# Trying changes to a minibinder against a Streptomyces protein

The target was a pyridoxamine 5'-phosphate oxidase family protein from Streptomyces.

Target sequence: MSTDVRAIELLRRVRYGRVATSMRAMPFVAPARHIVRDGNVVLRMHRGMGYHRACGGSVVAYGADNFSSGEPGLWSVQFTGTANMIRPTEDELALFGGGPHRVDGEPFEPVYMSLTPRFATVHLLEYATDHAAEDRAGHLPGGSSACVCPDGDRDGRPDGRRDADRDGQPVVRTEGRPAEYLAG

Starting binder: MSETQKELIKIFLEIFKEAKNNDEFLDILGRPENKEAFEAHMNLSREEQKELALKLISIIENSGESEETKEKYIKFVDALAAVSLAKFL

Backbone model:
Amino acid sequence: MSTDVRAIELLRRVRYGRVATSMRAMPFVAPARHIVRDGNVVLRMHRGMGYHRACGGSVVAYGADNFSSGEPGLWSVQFTGTANMIRPTEDELALFGGGPHRVDGEPFEPVYMSLTPRFATVHLLEYATDHAAEDRAGHLPGGSSACVCPDGDRDGRPDGRRDADRDGQPVVRTEGRPAEYLAG
Amino acid sequence: MSETQKELIKIFLEIFKEAKNNDEFLDILGRPENKEAFEAHMNLSREEQKELALKLISIIENSGESEETKEKYIKFVDALAAVSLAKFL
């Protein structure tokens, strides 16, 4: 299964992510709700602070993960592509459902964008069987706390993919760069 | 500025000349012949990427290109930055 197809499959499992873009080398990051339609991504964002204008017609990055889900396998996905402002269809509005009442103290004012993914990456975090539920659930110690060797780094930083450091378990997927794809 | 950054500036300016818009820029950036440059850019530190982006903007603004072309090229600089931001999401 190609990385793009895998990333889209994973994205369907969650509702929210983070959109990032740059304007004259100044980065912006904002939350967004997403849906997947026909292999494309549609985003709903809050109009406030004008971030939607920086995104419209621009290349953006979109990321999502299941780190807080409690699911058995942990993953993150990242997409890069051009975002365009759209008017959603009635079917798309139904899929989005209701939105928040307020965002950062302001009444929610939705804006919608399509994202056509050009680059995609998938990261998988695999744990030894007896530790995986503890980390997925975000447990503090108190259940099965007999984790061996983990260095105690539990906060999910980019270098928090320390499962490669576990005793003899290679856990990092290294073939997640789809750049070769995107040339075609 | 490192030799890697200087080489990337030359490569990206050539890609900017070829691309008509952001979609085409991403297509060209993703070509096999540009893989080494793309990966080298992705492996720069955040500070090195910022330095490179600001240098590209300076070159573009001081060029003899039309204002329309300068705006297009600056959008490509921002596209490069957005591609790099994905790794932090």
């Amino acid at each position: 299964m190609s990385t793009d197809v895998r990333a889209i499959e994973l994205l369907r499992r969650v509702r929210y992510g983070r959109v990032a873009t740059s304007m004259r080398a100044m980065p912006f990051v904002a939350p967004a709700r997403h849906i997947v339609r026909d292999g494309n991504v549609v985003l709903r964002m809050h109009r406030g602070m004008g971030y939607h204008r920086a995104c419209g017609g621009s290349v953006v990055a979109y990321g999502a993960d299941n780190f807080s889900s409690g699911e058995p396998g942990l993953w993150s996905v990242q997409f890069t592509g051009t975002a365009n402002m759209i008017r959603p269809t009635e079917d798309e509005l139904a899929l989005f459902g209701g939105g928040p009442h307020r965002v950062d103290g302001e009444p929610f004012e939705p804006v919608y964008m399509s994202l056509t993914p050009r680059f995609a990456t998938v990261h998988l975090l695999e744990y030894a069987t007896d530790h995986a539920a503890e980390d997925r659930a975000g447990h503090l110690p108190g259940g099965s706390s007999a984790c061996v060797c983990p260095d105690g780094d539990r906060d999910g930083r980019p270098d928090g993919r320390r499962d490669a450091d576990r005793d003899g378990q290679p856990v990092v997927r290294t073939e997640g760069r789809p750049a070769e794809y995107l040339a075609g | 500025m490192s030799e890697t950054q200087k080489e990337l500036i030359k490569i990206f300016l050539e890609i900017f000349k070829e691309a008509k818009n952001n979609d085409e820029f991403l297509d060209i950036l993703g070509r096999p012949e540009n893989k080494e440059a793309f990966e080298a850019h992705m492996n720069l530190s955040r500070e090195e990427q910022k330095e490179l982006a600001l240098k590209l903007i300076s070159i573009i603004e001081n060029s003899g290109e039309s204002e329309e072309t300068k705006e297009k090229y600056i959008k490509f600089v921002d596209a490069l930055a957005a591609v790099s931001l994905a790794k932090f999401l």

All structures and outcomes here came from computer predictions, and no affinity was measured.

## Trial 1: A81N + L89W

Binder Ala81, in helix 5, only grazed target Ser22. Leu89, the binder's last residue, made a backbone hydrogen bond to target Arg18 and lay against Ala20, Ala61, Tyr62 and Gly63. With A81N + L89W in the sequence, predicted affinity was far lower, so the starting design remained the template for further changes.

Asn81 hydrogen-bonded to Ser22, and Trp89 extended its packing to Arg18 and Gln78, but the backbone bond disappeared. The bulky ring may have displaced the chain end, though Asn81 could share the blame.

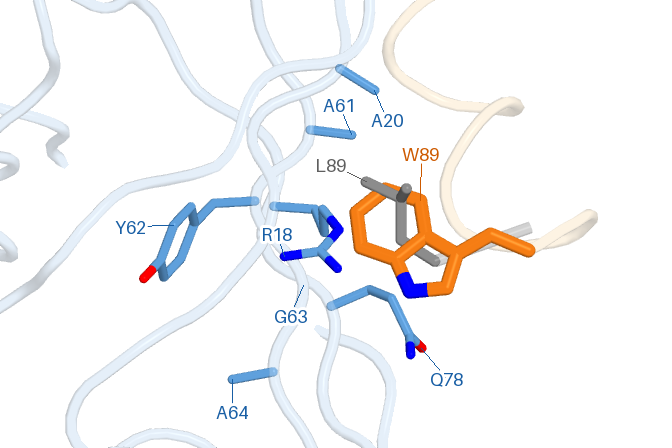
L89W near target Arg18, Ala20, Ala61, Tyr62 and Gln78, with the old side chain gray, the new one orange and target residues blue. Only one of the repeated predictions is pictured each time, with dashes for its possible hydrogen bonds; a bond that most other predictions lack is treated as absent in the text.

## Trial 2: F38Y + V83N + L89Y

Binder Phe38 (helix 3) and Val83 (helix 5) both rested against target Phe119, and Val83 also touched Thr80. Leu89 held the chain end beside target Arg18. For F38Y + V83N + L89Y, predicted binding moved downward, and the template stood.

Tyr38 still met Phe119, whereas Asn83 left it and hydrogen-bonded to Thr80. Tyr89 touched only Ala20 and Val29 and, like tryptophan, lost the Arg18 bond. Either loss could have contributed.

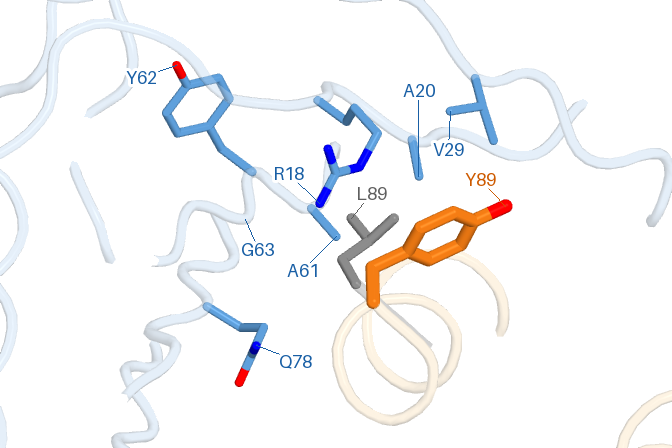
L89Y beside target Arg18, Ala20, Val29, Ala61 and Tyr62.

## Trial 3: A79S + L85I

In binder helix 5, Ala79 sat against target Val59, and Leu85 covered target Ala20, Thr21 and Pro27. The A79S + L85I variant was predicted to bind far worse and was dropped.

Ser79 kept its contact, and binder Ala86 picked up target Ala61, but Ile85 only skimmed its neighbors. Isoleucine branches closer to the backbone than leucine and probably filled the site poorly. A hydroxyl beside nonpolar Val59 may also have been costly.

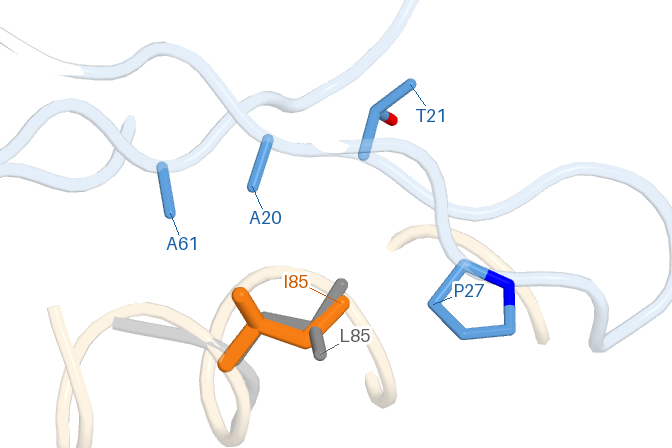
L85I with target Ala20, Thr21, Pro27 and Ala61.

## Trial 4: E39L + K75E

Neither binder Glu39 (helix 3) nor Lys75 (helix 5) had a lasting contact with the target. Once E39L + K75E was in place, predicted affinity was higher, and this variant became the template.

The new side chains also stayed clear of the target, although binder Asp78 now leaned on target Arg24. An effect on the binder's helices or charge distribution was possible, but the contacts offered no firm explanation.

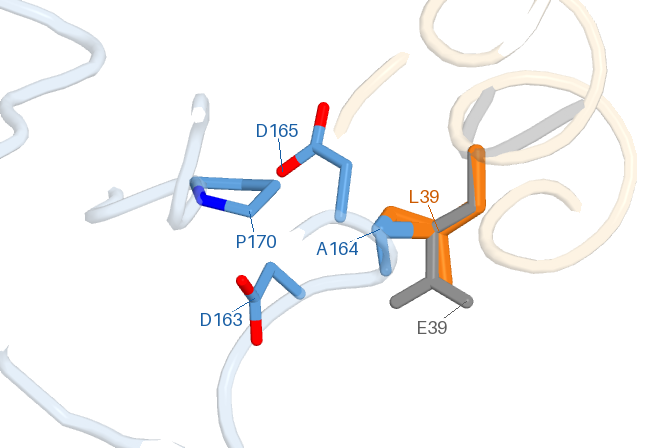
E39L near target Asp163, Ala164, Asp165 and Pro170, with the old binder overlaid on the new pose.

## Trial 5: L29I + F38T + E61Q

Binder Leu29 (helix 2) brushed target Phe119, Phe38 packed against that same ring, and Glu61 (helix 4) formed a salt bridge with target Arg24. The predicted direction for L29I + F38T + E61Q was downward, leaving the template unchanged.

Ile29 settled against Phe119, but the short Thr38 lost touch with the target. Neutral Gln61 only grazed Arg24, and binder Asp78 lost its packing there. Giving up an aromatic contact and a charge pair likely outweighed the gain.

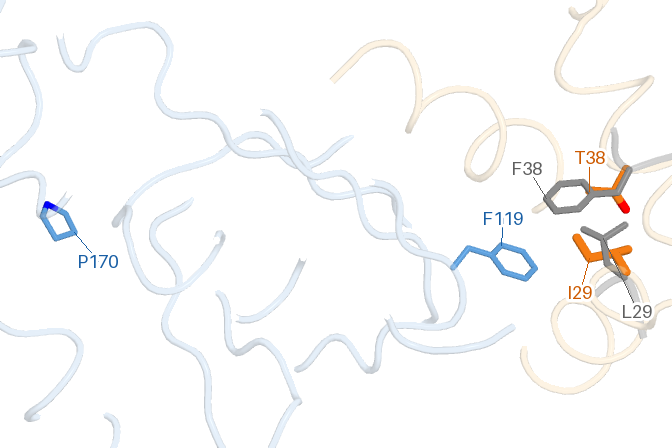
L29I and F38T with target Phe119 and Pro170.

## Trial 6: L26T + K35M

Binder Leu26, in helix 2, nestled among target Val59, Gly81 and Arg118, while Lys35 in helix 3 had no regular partner on the target. The L26T + K35M variant bound far worse in the prediction and was set aside.

Thr26 made a backbone hydrogen bond to Arg118 but retained none of leucine's packing, and binder Asp78 again eased away from the target's Arg24 side chain. Met35 made no stable contact. Threonine was probably too small and polar to replace leucine.

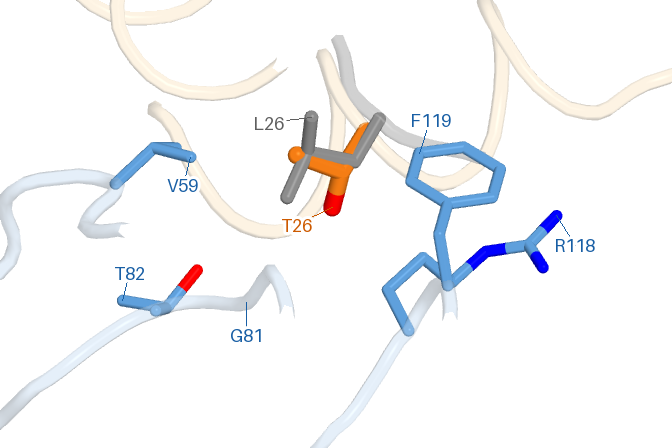
L26T among target Val59, Gly81, Thr82, Arg118 and Phe119.

## Trial 7: N22S + L29F + D78E

Binder Asn22 (helix 2) hydrogen-bonded to the backbone of target Gly57 and touched Val59, while Leu29 grazed target Phe119. Asp78 (helix 5) bonded to target Ser22 and the backbone of Arg24 and Ala25, with packing from Ser22 to Arg24. With N22S + L29F + D78E, expected affinity was far lower, and the template was kept.

Phe29 met Phe119, but Ser22 of the binder scarcely reached the target. Glu78 retained only the Arg24 backbone bond, and binder Ile57 and Ile74 lost Arg24. Glutamate's extra carbon likely misplaced the carboxylate, showing why equal charge need not mean equal fit.

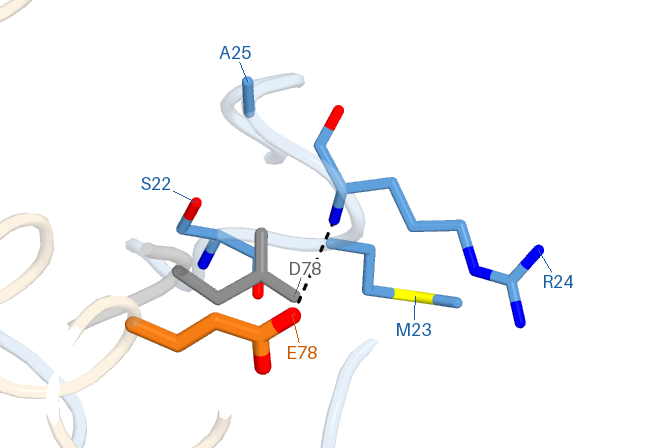
D78E beside target Ser22, Met23, Arg24 and Ala25.

## Trial 8: L26K + L39M

Binder Leu26 filled the space by target Val59, Gly81 and Arg118, whereas Leu39 lay outside the interface. For L26K + L39M, computed binding went sharply downward, and neither change was retained.

The variant could not be placed reliably on the target, so its contacts were unknown. Lysine would plausibly have brought a positive charge into a nonpolar site beside the positive Arg118.

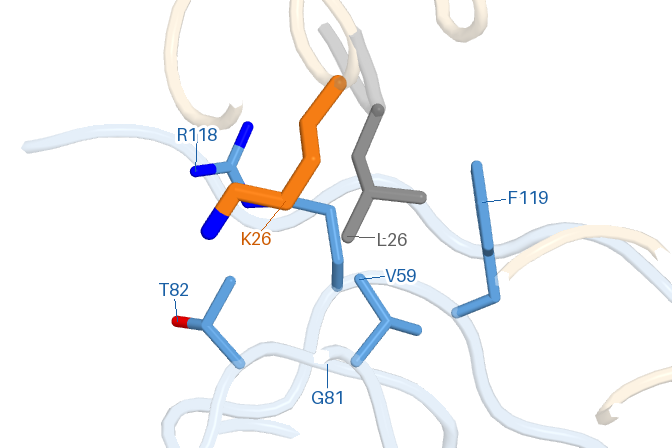
L26K overlaid on the earlier design's pose, near target Val59, Gly81, Arg118 and Phe119.

## Trial 9: G30S + R46F

Binder Gly30 (helix 2) lightly touched target Phe119, and Arg46 (helix 4) did the same at target Pro27. The G30S + R46F variant was predicted to bind better and took over as the template.

Ser30 still only grazed Phe119, and Phe46 had no consistent target contact. Binder Leu26 even lost target Gly81, and Asp78 its packing against Arg24. The contacts did not account for the gain.

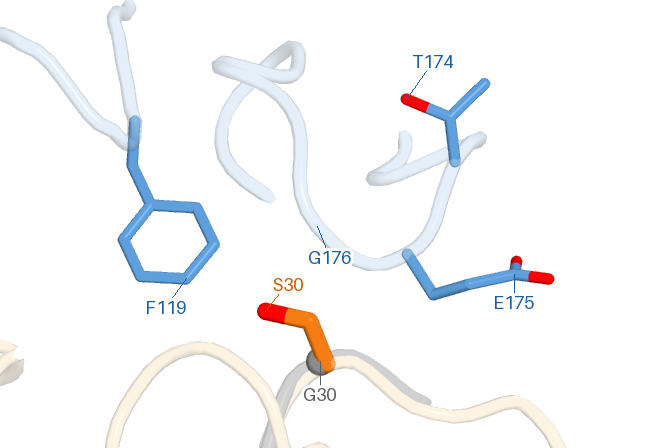
G30S near target Phe119, Thr174, Glu175 and Gly176, with the old binder overlaid on the new pose.

## Trial 10: L26D + I57V

Binder Leu26 lay against target Val59 and Arg118, and Ile57 in helix 4 supported target Arg24. Once L26D + I57V was introduced, modelled affinity was far lower, so the template stayed.

No trustworthy binding arrangement emerged. Aspartate might have seemed a natural partner for Arg118, yet threonine, lysine and aspartate had all fared badly here. This suggested a need for nonpolar bulk, although each had come with a second change.

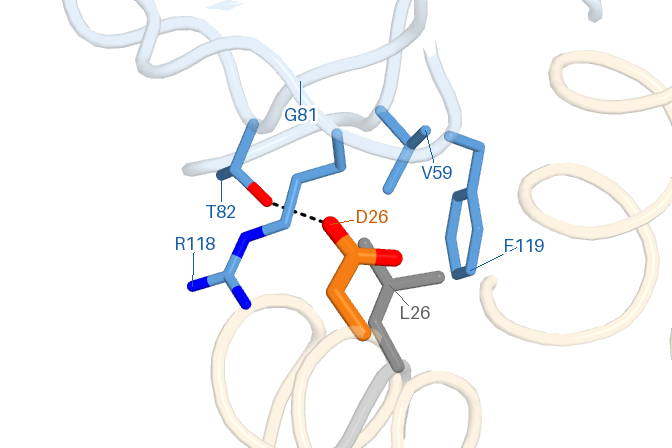
L26D with target Val59, Gly81, Thr82, Arg118 and Phe119.

## Trial 11: N22I + D23W

Binder Asn22 bonded to the target's Gly57 backbone and touched Val59. Its neighbor Asp23 pressed against target Thr82 and hydrogen-bonded to it. Predicted binding for N22I + D23W headed steeply downward, and the pair was discarded.

Ile22 still touched Val59 and Trp23 still touched Thr82, but both hydrogen bonds were gone. Packing alone apparently could not replace these polar links.

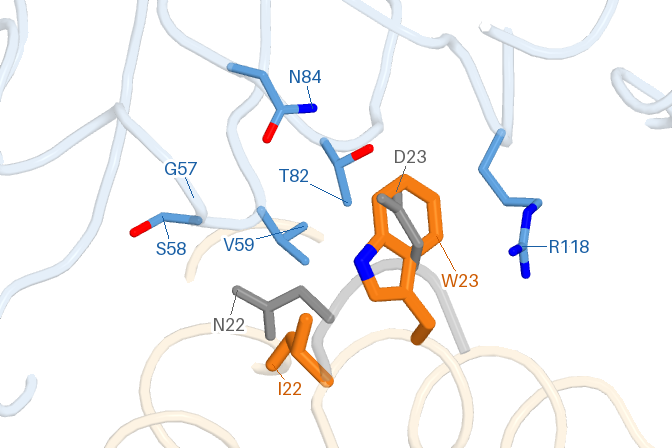
N22I and D23W beside target Gly57, Val59, Thr82 and Arg118.

## Trial 12: S30G + S58E + S84Y

Binder Ser30 skimmed target Phe119, while Ser58 (helix 4) and Ser84 (helix 5) made no persistent target contact. The S30G + S58E + S84Y variant bound better according to the prediction and became the template, restoring glycine at position 30.

None of the three gained a contact. Elsewhere, binder Leu26 regained target Gly81, Leu89 packed against Arg18, and Leu85 lost Thr21. A subtle reseating may have helped, but no single change could be credited.

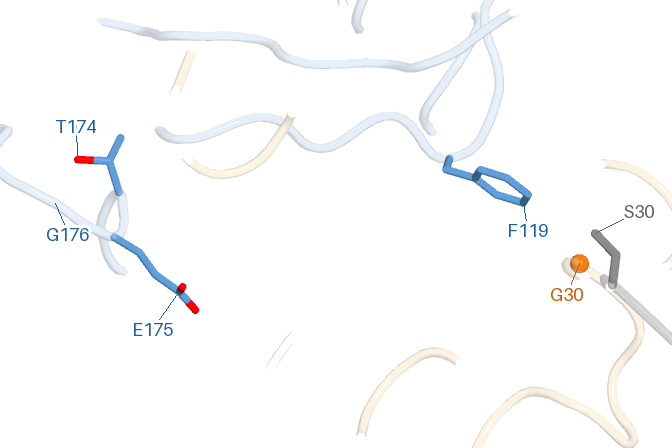
S30G near target Phe119, Thr174, Glu175 and Gly176.

## Trial 13: I74M + A79W

In binder helix 5, Ile74 flanked target Arg24 and Ala79 sat against target Val59. With I74M + A79W present, predicted affinity was far lower, and the template held.

Trp79 still touched Val59, but the binder shifted. Met74 and Ile57 were out of contact with Arg24, and binder Asn22 lost both Gly57 and Val59. Tryptophan probably acted as a wedge in a space suited to a methyl group.

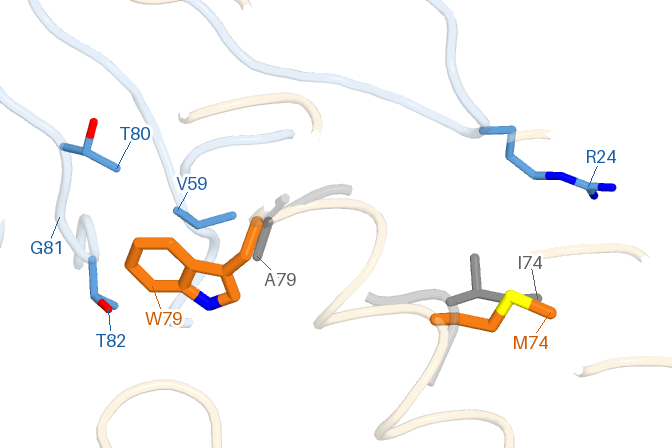
A79W and I74M with target Arg24, Val59, Thr80, Gly81 and Thr82.

## Trial 14: E61Q + D78G + K87E

Binder Glu61 paired with target Arg24, Asp78 bonded to target Ser22 and the following loop, and Lys87 (helix 5) had no settled contact. For E61Q + D78G + K87E, the predicted trend was strongly downward, so none was carried forward.

Gln61 and Gly78 no longer engaged the target, the binder moved, and its Ile74 lost Arg24. Glu87 brushed target Thr121, His123 and Tyr181, and binder Asp23 packed against Arg118. Removing both carboxylates likely released the Arg24 loop, and glycine may also have loosened helix 5.

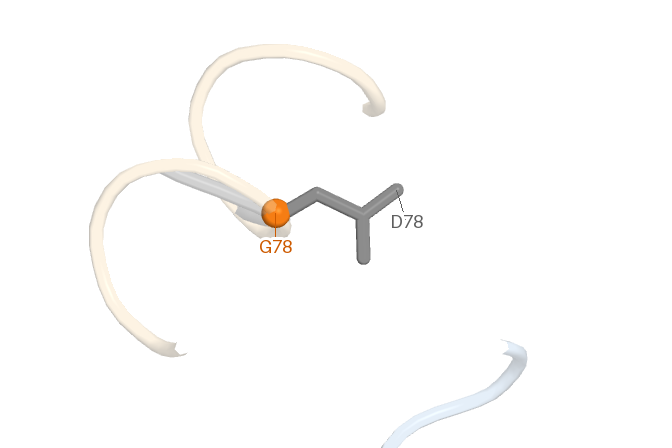
D78G with the old binder overlaid on the new pose and no target residue close enough to draw.

## Trial 15: D23E + F38H

Binder Asp23 hydrogen-bonded to target Thr82 and formed a salt bridge with Arg118, while Phe38 rested on target Phe119. The D23E + F38H variant was expected to bind worse and did not replace the template.

Glu23 kept the salt bridge and touched Thr82 but lost the hydrogen bond, probably because of its extra length. His38 still met Phe119, though with a smaller, more polar ring.

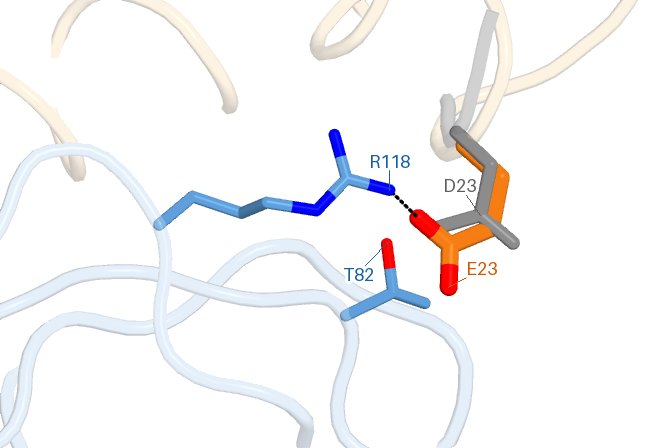
D23E with target Thr82 and Arg118.

## Trial 16: E61L + A82I

Binder Glu61 made the salt bridge to target Arg24, and Ala82 in helix 5 fitted against target Val59 and Val60. Once E61L + A82I was in the sequence, computed affinity was far lower, and the template was retained.

Ile82 additionally reached target Ala20, Thr21, Ser22 and Ala61, but binder Leu61 and Ile57 lost Arg24, and Leu89 lost its packing against Arg18. The added contacts may have reflected crowding, compounded by the missing salt bridge.

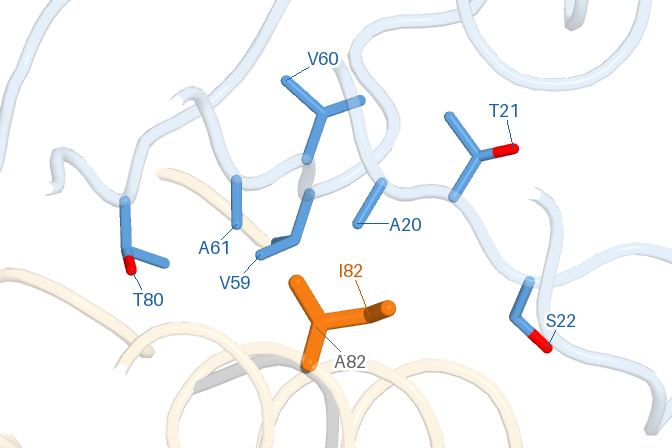
A82I among target Ala20, Thr21, Ser22, Val59, Val60 and Ala61, with the old binder overlaid on the new pose.

## The final design

The best design came from trial 12 and carried E39L + R46F + S58E + K75E + S84Y. It was predicted to bind far better than the start, with a confidently modelled interface. None of its five new side chains touched the target consistently, so their benefit was presumably indirect.

Final binder: MSETQKELIKIFLEIFKEAKNNDEFLDILGRPENKEAFLAHMNLSFEEQKELALKLIEIIENSGESEETKEKYIEFVDALAAVYLAKFL

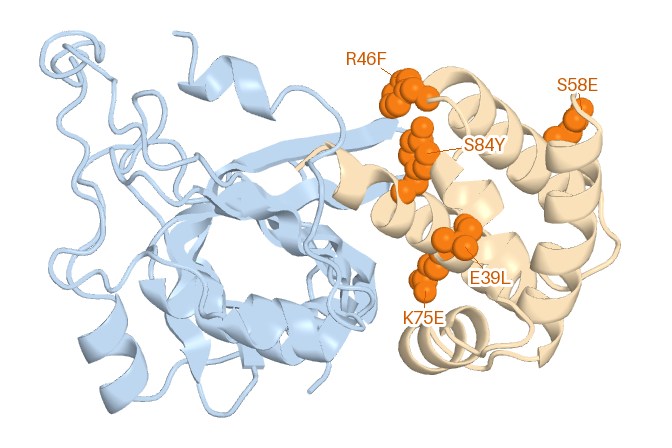
The final complex, with the target pale blue, the binder pale orange and side chains that differ from the start as orange spheres.

## What this target wants

Because changes came in groups, the preference at each position was inferred. The predictions favored binder Leu26 against target Val59, Gly81 and Arg118, with Leu29, Phe38 and Val83 around target Phe119. Along the target's strands, they favored small Ala79 and Ala82, followed by Leu85 and Leu89.

They also favored polar side chains of the proper length: binder Asn22 for target Gly57, Asp23 for Thr82 and Arg118, and Asp78 for Ser22 and the Arg24 loop. Binder Asp27, never varied, paired with target Arg118, while Glu61, Ile57 and Ile74 held target Arg24.

The predictions argued against polar residues at binder position 26, bulk at 79 and 82, aromatic rings at 89, longer acids at 23 and 78, and losing the charge at 61. They favored preserving these contacts while exploring positions at or beyond the edge of the interface.